# Designing a minibinder against the strand edge and hydrophobic face of LptC

The surface in question is a stretch of β-sheet on LptC, the periplasmic protein that helps carry lipopolysaccharide toward the outer membrane. It offers a run of strand backbone, a greasy patch of aliphatic and aromatic side chains, and a pair of arginines. The target here is LptC from Flavobacteriia, and the binder is a 65-residue minibinder with a strand near its N-terminus and a long helix toward its C-terminus.

Target sequence: MKHKNRHRFKGALWAPLLLAAWACSNDEVAVSQLAQTFHGAMVEQEHVQIVYSDSGLAKIRVVAGLMEDYSEDAEVPRQVFRQGFRVSILDARGLETGYLKADKAVRRMSDQVWVLTGDVQVLQDGGNALYTSAMEWDRLKQEFRSESEVRILDKGEEVQGKGFVAREDLSQYTIFAVSGHFEGDENNLE

Starting binder sequence: MKIETYTEIHIDKDDNGQYVVSVRIDGEELEPPQTYKSDSPLFANLDYNLQKALEALKEVIKERQ

Here is the predicted structure of the unmutated complex.
Amino acid sequence: MKHKNRHRFKGALWAPLLLAAWACSNDEVAVSQLAQTFHGAMVEQEHVQIVYSDSGLAKIRVVAGLMEDYSEDAEVPRQVFRQGFRVSILDARGLETGYLKADKAVRRMSDQVWVLTGDVQVLQDGGNALYTSAMEWDRLKQEFRSESEVRILDKGEEVQGKGFVAREDLSQYTIFAVSGHFEGDENNLE
Amino acid sequence: MKIETYTEIHIDKDDNGQYVVSVRIDGEELEPPQTYKSDSPLFANLDYNLQKALEALKEVIKERQ
């Protein structure tokens, strides 16, 4: 049934030019694991978990329901994470101390920017947090930025607005159009 | 038809500053682990190490086709 799909594979570039179907995902995934696409050798993997560690101590865990690799696409080399995307920061005991999540993430490989969409949340150790519907995560600048509405929790205070740039660790941020005023304006979007 | 898979990619920075990447699909560890060199800190290199892990996975998939 669902994911089952069928349909929706059809285009991941969405383009018919991809034609590769698997129906589904051929491939829809009709097959599944280890499936390849034609244009640029797209690879699809379900239930992906990637764990970074340093000297045997896990530091970062990335989980996604589906990963599609278009890294050989001549126009827009990218990797797409769908059906949930979560990056967990782990402490020395392996416990999650912070996370970043979204419904979908696209890693744009030319400039190392991740485009995150759908229920985007960042929670840092210590309780600072950021919530938005879409944002870019610029790994080289170590920044988050967006033109979307945002809610930031900073040391127990909430600030809302539209448009922002923030450091990855949420220690500094600028909200372009603070809404409602004054921090608060408690009738801001929630 | 759809077959669920579970893919684990483990990237470990060893004591010499090299990254050792191993892949497990559906519980089966694929050999051998591959080693990559990088001078960058672990967190700052997430994208680089992810790229290397996915390149390794693609090679394994090609060899199994």

On the target, the strand run spans roughly Gln45 to Asp54, the greasy patch includes Ile60, Val62, Val87, Trp114 and Trp137, and the arginines are Arg107 and Arg139. All structures and rankings below are computed, taken from a structure prediction model's view of the interface and not from the lab. Whether any of these designs really binds is unknown. The starting design has no reliably predicted pose, so its contacts cannot be read. It serves as the first current lead.

## The N-terminal loop and the later turns of the helix

The first variant carries p.Glu4Arg, which reverses the charge of a binder loop residue whose contacts are undefined. It scores level with the current lead, which stays in place. Arg4 has no dependable contacts either, so the pose offers no explanation.

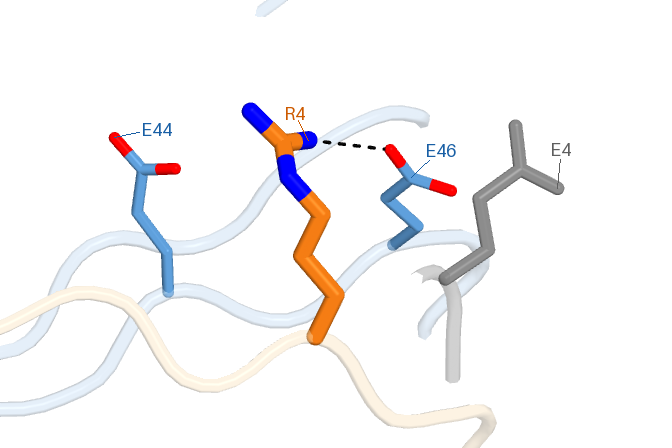
Close-up of p.Glu4Arg near target residues Glu44 and Glu46, with the old side chain in gray, the new one in orange and the target in blue. Throughout, dashed lines are the polar contacts of just the one model drawn; a bond that most other predictions lack is treated as absent in the text.

The substitution p.Leu57Ile lies on the binder's helix, again with no readable contacts beforehand. Predicted affinity is about unchanged, and the lead is kept. The pose remains uncertain; the swap preserves a nonpolar side chain of the same size, which may be why little happens.

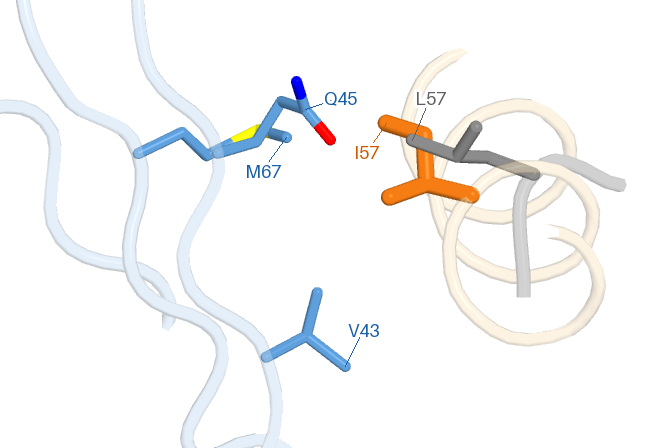
Close-up of p.Leu57Ile near target residues Val43, Gln45 and Met67.

Next comes a double variant, p.Tyr6Asp/p.Asp15Gly, with both substitutions in binder loops that have no defined partners. It is predicted to impair binding and is dropped. Replacing an aromatic ring with a charged side chain at position 6 is one plausible cause, but the two changes are not separated and the pose is still unclear.

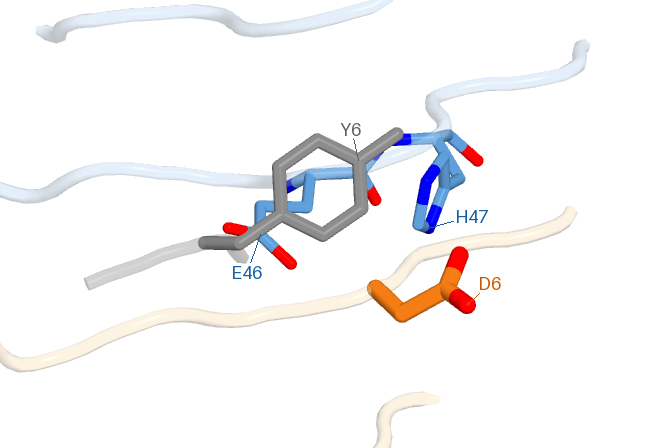
Close-up of p.Tyr6Asp near target residues Glu46 and His47.

In p.Asp26His, a loop acid on the binder, with no contacts that can be trusted, becomes histidine. The variant scores below the current lead and is not carried forward. With no reliable pose before or after, the cause stays open.

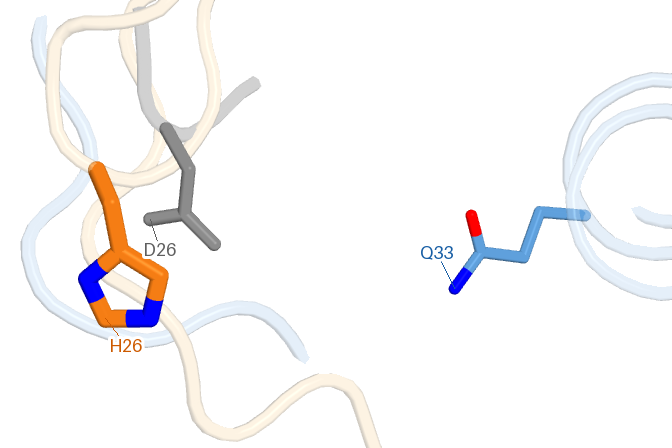
Close-up of p.Asp26His near target residue Gln33.

Position 57 of the binder is changed again, this time as p.Leu57Met, from the same undefined starting point. The prediction barely distinguishes it from the current lead, which stands. Methionine is also nonpolar, so the character of the site is likely preserved, though no contacts confirm this.

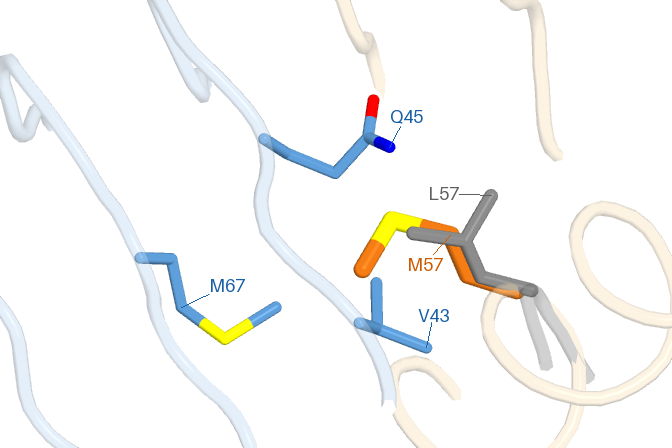
Close-up of p.Leu57Met near target residues Val43, Gln45 and Met67.

The variant p.Tyr6Trp exchanges one aromatic residue for a larger one in the binder's N-terminal loop, where Tyr6 has no settled contacts. Predicted binding is essentially the same, and the lead does not change. An aromatic ring is retained, which may account for the result, but the pose is no clearer.

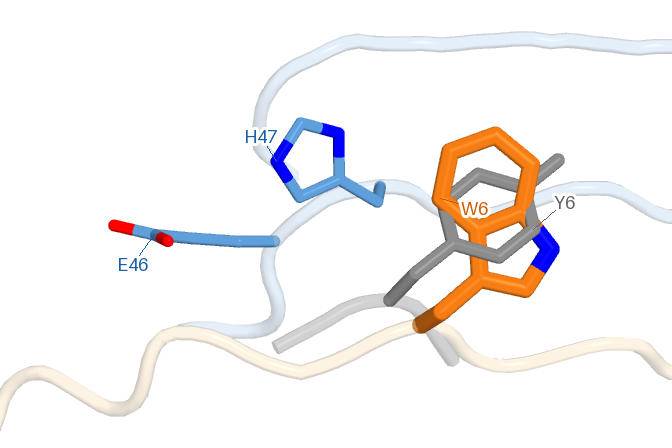
Close-up of p.Tyr6Trp near target residues Glu46 and His47.

In p.Ile3Thr, a greasy loop residue without defined contacts becomes small and polar. This variant is predicted to improve binding and becomes the current lead. Thr3 makes only a glancing contact with target Glu46, too little to explain the gain; less exposed hydrophobic surface is a possible contributor.

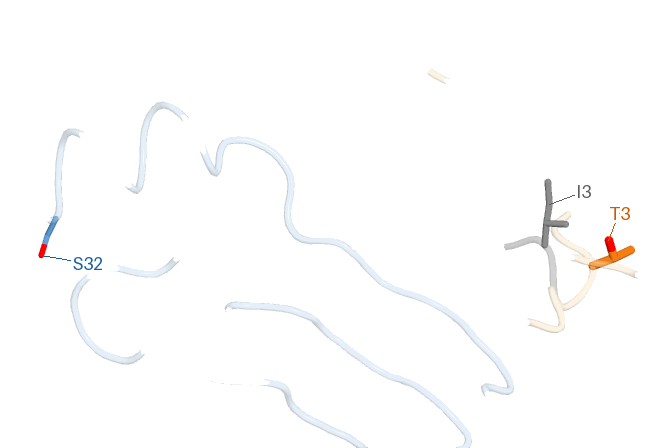
Close-up of p.Ile3Thr near target residue Ser32.

## The start of the helix and the paired strand

The substitution p.Ser40Lys sits in the loop just before the binder's helix, where Ser40 has no lasting contact with the target. Predicted affinity rises, and the variant takes over as the current lead. Lys40 does not reach the target either. Instead the whole pose shifts, and the backbone of binder Phe43 now hydrogen-bonds to target Arg139. The benefit is probably indirect, through how the binder settles.

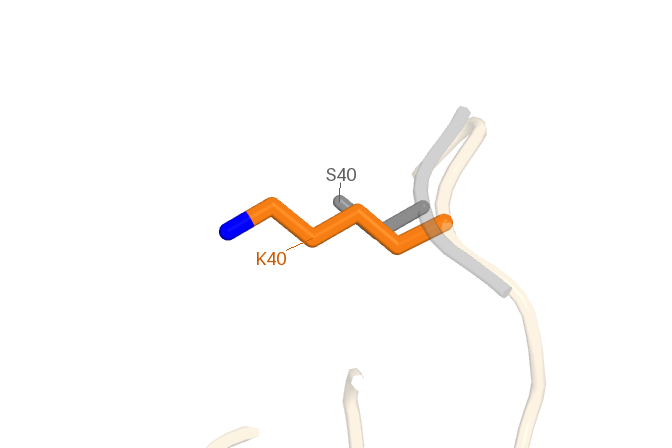
Close-up of p.Ser40Lys, with no target residue close enough to be drawn.

The next variant joins p.Ile9Tyr/p.Phe43Arg. Binder Ile9 pairs backbone to backbone with target Gln49 and Val51 and rests against Ile50; Phe43 covers target Ile60 and holds its backbone hydrogen bond to Arg139. Together the substitutions are predicted to impair binding, so the lead is retained. Tyr9 keeps the strand pairing and adds contacts with target Gln45 and Val48, including a hydrogen bond to Gln45. Arg43 loses its partners, while binder Leu50 gains contact with target Ile50 as the pose moves. Losing a nonpolar contact and placing positive charge near Arg139 may be costly, but the pair does not show which substitution matters.

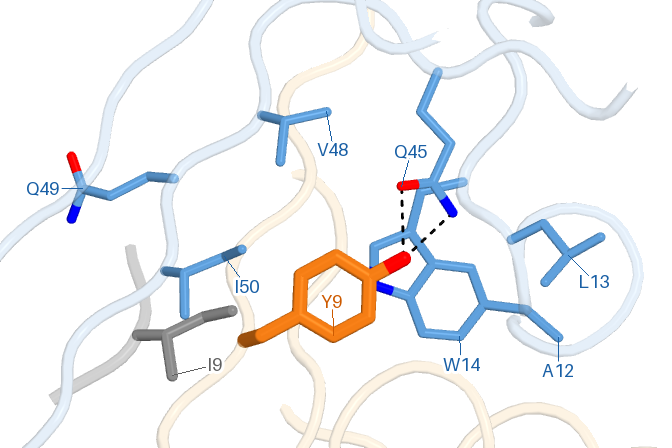
Close-up of p.Ile9Tyr near target residues Gln45, Val48, Gln49 and Ile50.

## The middle of the helix

In p.Glu8Asp/p.Leu54Phe, one substitution is on the binder's strand and one on its helix. Glu8 only grazes target Gln49, while Leu54 lies against Met67 and Gln79. The variant scores about even with the current lead and is not adopted. Asp8 now hydrogen-bonds to Gln49, and Phe54 extends its contacts to target Ile50 and Phe81. Why these additions bring no predicted gain is not evident from the contacts.

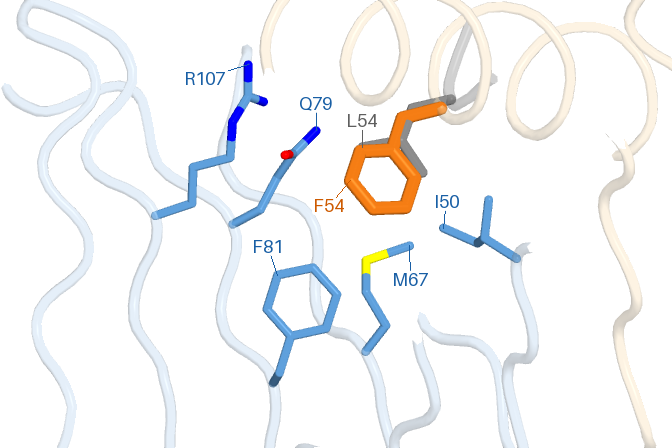
Close-up of p.Leu54Phe near target residues Ile50, Met67, Gln79 and Phe81.

The variant p.Asp47Glu lengthens a helix acid that forms salt bridges with target Arg107 and Arg139 and a hydrogen bond to Trp114. Predicted binding hardly moves, and Asp47 remains in the lead. Glu47 keeps the salt bridge to Arg107 and touches Gln112, but gives up the bridge to Arg139 and the Trp114 hydrogen bond; binder Leu42 also loses contact with target Lys59. The retained negative charge may offset much of this loss.

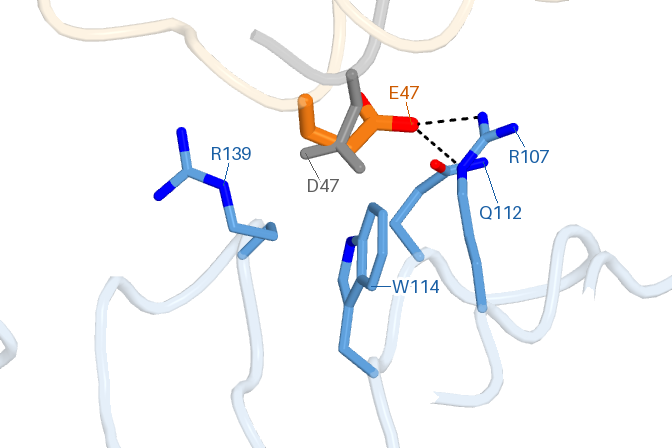
Close-up of p.Asp47Glu near target residues Arg107, Gln112, Trp114 and Arg139.

With p.Leu50Phe, a binder helix residue that lies against target Phe81, Arg107 and Trp114 becomes aromatic. The score shows no meaningful change, and the lead carries on unaltered. Phe50 keeps those neighbors and also reaches target Ile50. Leucine may already cover this nonpolar area well enough that a larger ring adds little.

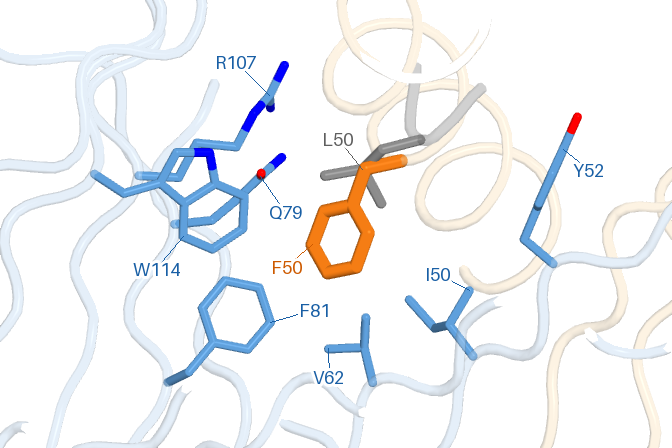
Close-up of p.Leu50Phe near target residues Ile50, Phe81, Arg107 and Trp114.

The substitution p.Arg64Gln removes a positive charge near the end of the binder's helix, where Arg64 has no stable contact. It is predicted to leave affinity where it was, and the lead is unchanged. Gln64 is likewise free of the target, consistent with a position outside the working interface.

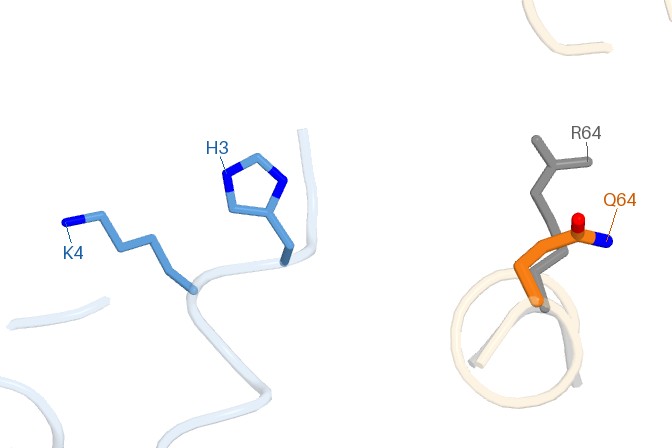
Close-up of p.Arg64Gln near target residues His3 and Lys4.

## The greasy patch and the helix's first turn

In p.Leu46Phe, a binder helix residue that leans on target Tyr52 is replaced by a larger aromatic one. The variant scores above the current lead and replaces it. Phe46 now meets Ile60, Val62, Val87 and Trp137 of the target. A bigger nonpolar ring probably suits this hydrophobic patch better than leucine does.

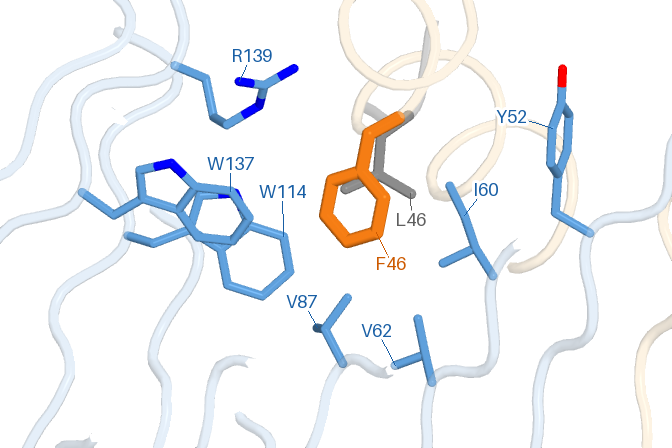
Close-up of p.Leu46Phe near target residues Tyr52, Ile60, Val62, Val87 and Trp137.

The next variant combines p.Ile11Leu/p.Leu42Pro. Ile11, on the binder's strand, pairs through its backbone with target Val51 and Ser53 and touches Tyr52; Leu42, at the start of the helix, touches Tyr52 and Lys59. Predicted affinity rises again, and both substitutions enter the current lead. Leu11 and Pro42 keep the contacts of their predecessors, while binder Asp12 loses a hydrogen bond to the backbone of target Ser55. The contacts therefore do not explain the gain, nor can it be assigned to either change.

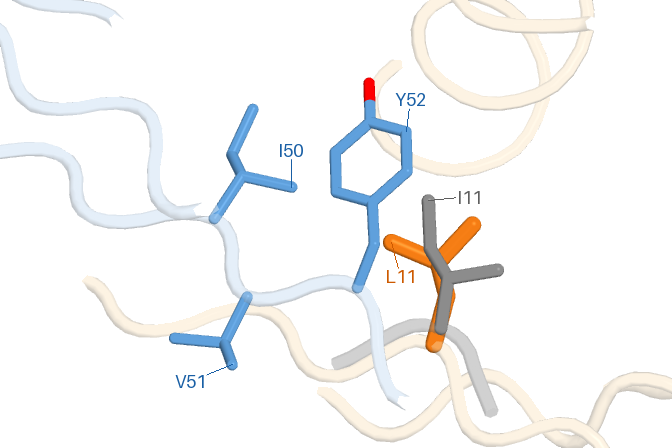
Close-up of p.Ile11Leu near target residues Ile50, Val51 and Tyr52.

## The arginine pair and the histidine beside the loop

The substitution p.Asp47Glu is tested on this updated lead, where Asp47 again bridges target Arg107 and Arg139 and hydrogen-bonds to Trp114. Here it is predicted to impair binding, and Asp47 stays. Glu47 keeps the Arg139 salt bridge and the Trp114 hydrogen bond but loses the bridge to Arg107. Binder Leu54 gains contact with Met67, while Pro42 loses both Tyr52 and Lys59. In neither background does glutamate hold both arginines, so the longer acid may fit less well between them.

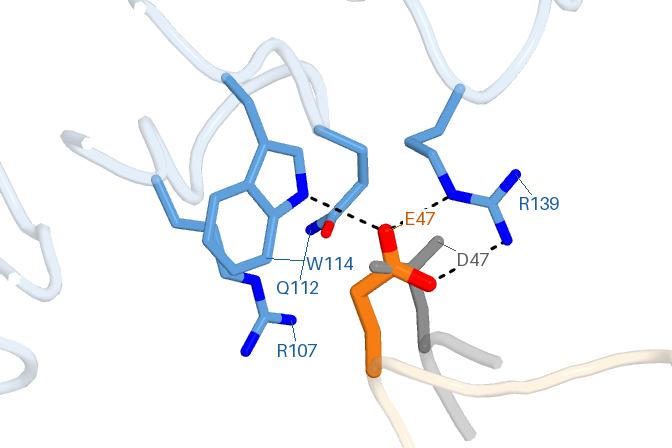
Close-up of p.Asp47Glu in the updated lead, near target residues Arg107, Gln112, Trp114 and Arg139.

The variant p.Glu4Tyr replaces a binder loop acid that now hydrogen-bonds to target His47 and lies against it. It scores below the current lead and is set aside. Tyr4 makes only slight contact with Glu46. The backbone hydrogen bond from binder Thr5 to Glu46 disappears, as do Pro42's contacts, although Asp12 regains its hydrogen bond to the backbone of Ser55. Losing the polar partnership with His47 is a likely part of the cost.

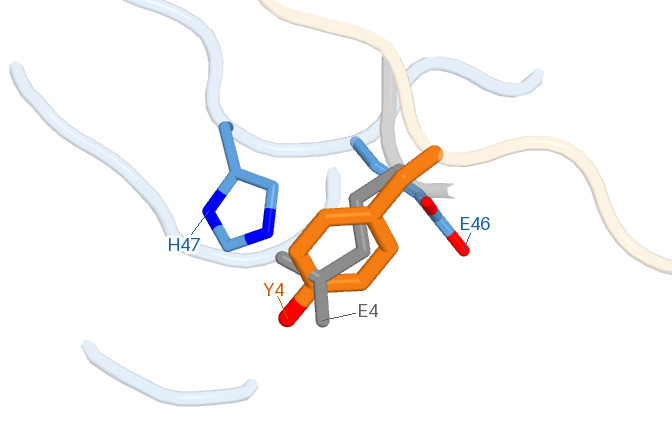
Close-up of p.Glu4Tyr near target residues Glu46 and His47.

## The assembled interface

The best design overall carries p.Ile3Thr/p.Ile11Leu/p.Ser40Lys/p.Leu42Pro/p.Leu46Phe. It ranks far above the starting design, and its interface is now confidently predicted.

Final binder sequence: MKTETYTEIHLDKDDNGQYVVSVRIDGEELEPPQTYKSDKPPFANFDYNLQKALEALKEVIKERQ

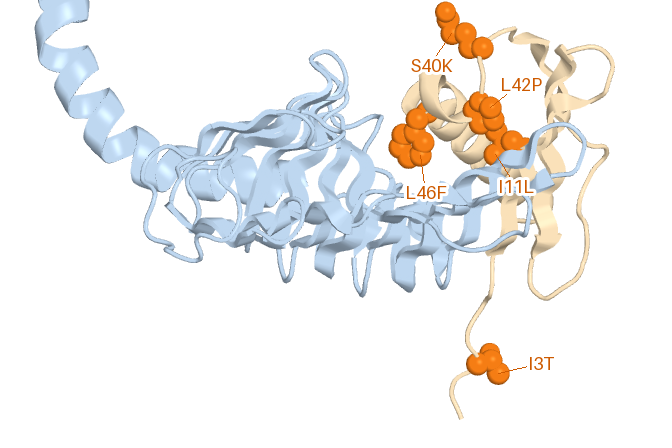
The whole final complex, with the target in pale blue, the binder in pale orange and the side chains that differ from the start as orange spheres.

## What this target wants from a binder

The predictions favor a binder strand that pairs with the target's run from His47 to Ser55. Binder residues Thr7, Ile9, Leu11 and Lys13 do this through their backbones, so a regular strand matters here as well as its side chains.

On the helix, position 46 is best served by a large nonpolar aromatic: Phe46 fills the patch around Ile60, Val62, Val87, Trp114 and Trp137. Position 47 favors aspartate, which reaches both Arg107 and Arg139; glutamate is neutral in one background and worse in a later one. Phe43 covers Ile60 and Ile89, and arginine there is best avoided, though it was tried only alongside p.Ile9Tyr. Positions 50 and 54 want nonpolar side chains, but phenylalanine brings no predicted benefit at 50, or at 54 when paired with p.Glu8Asp.

In the N-terminal loop, Glu4 suits His47 better than tyrosine does in the later lead; arginine was neutral, but only while the pose was undefined. Position 6 appears to accept tyrosine or tryptophan, while aspartate is suspect, having failed only in combination. Position 26 is better left as aspartate than changed to histidine, for reasons the contacts do not show.

Thr3 and Lys40 help in the predictions without strong contacts of their own, and Leu11 and Pro42 help as a pair. Substitutions away from the target's main contacts therefore deserve testing too.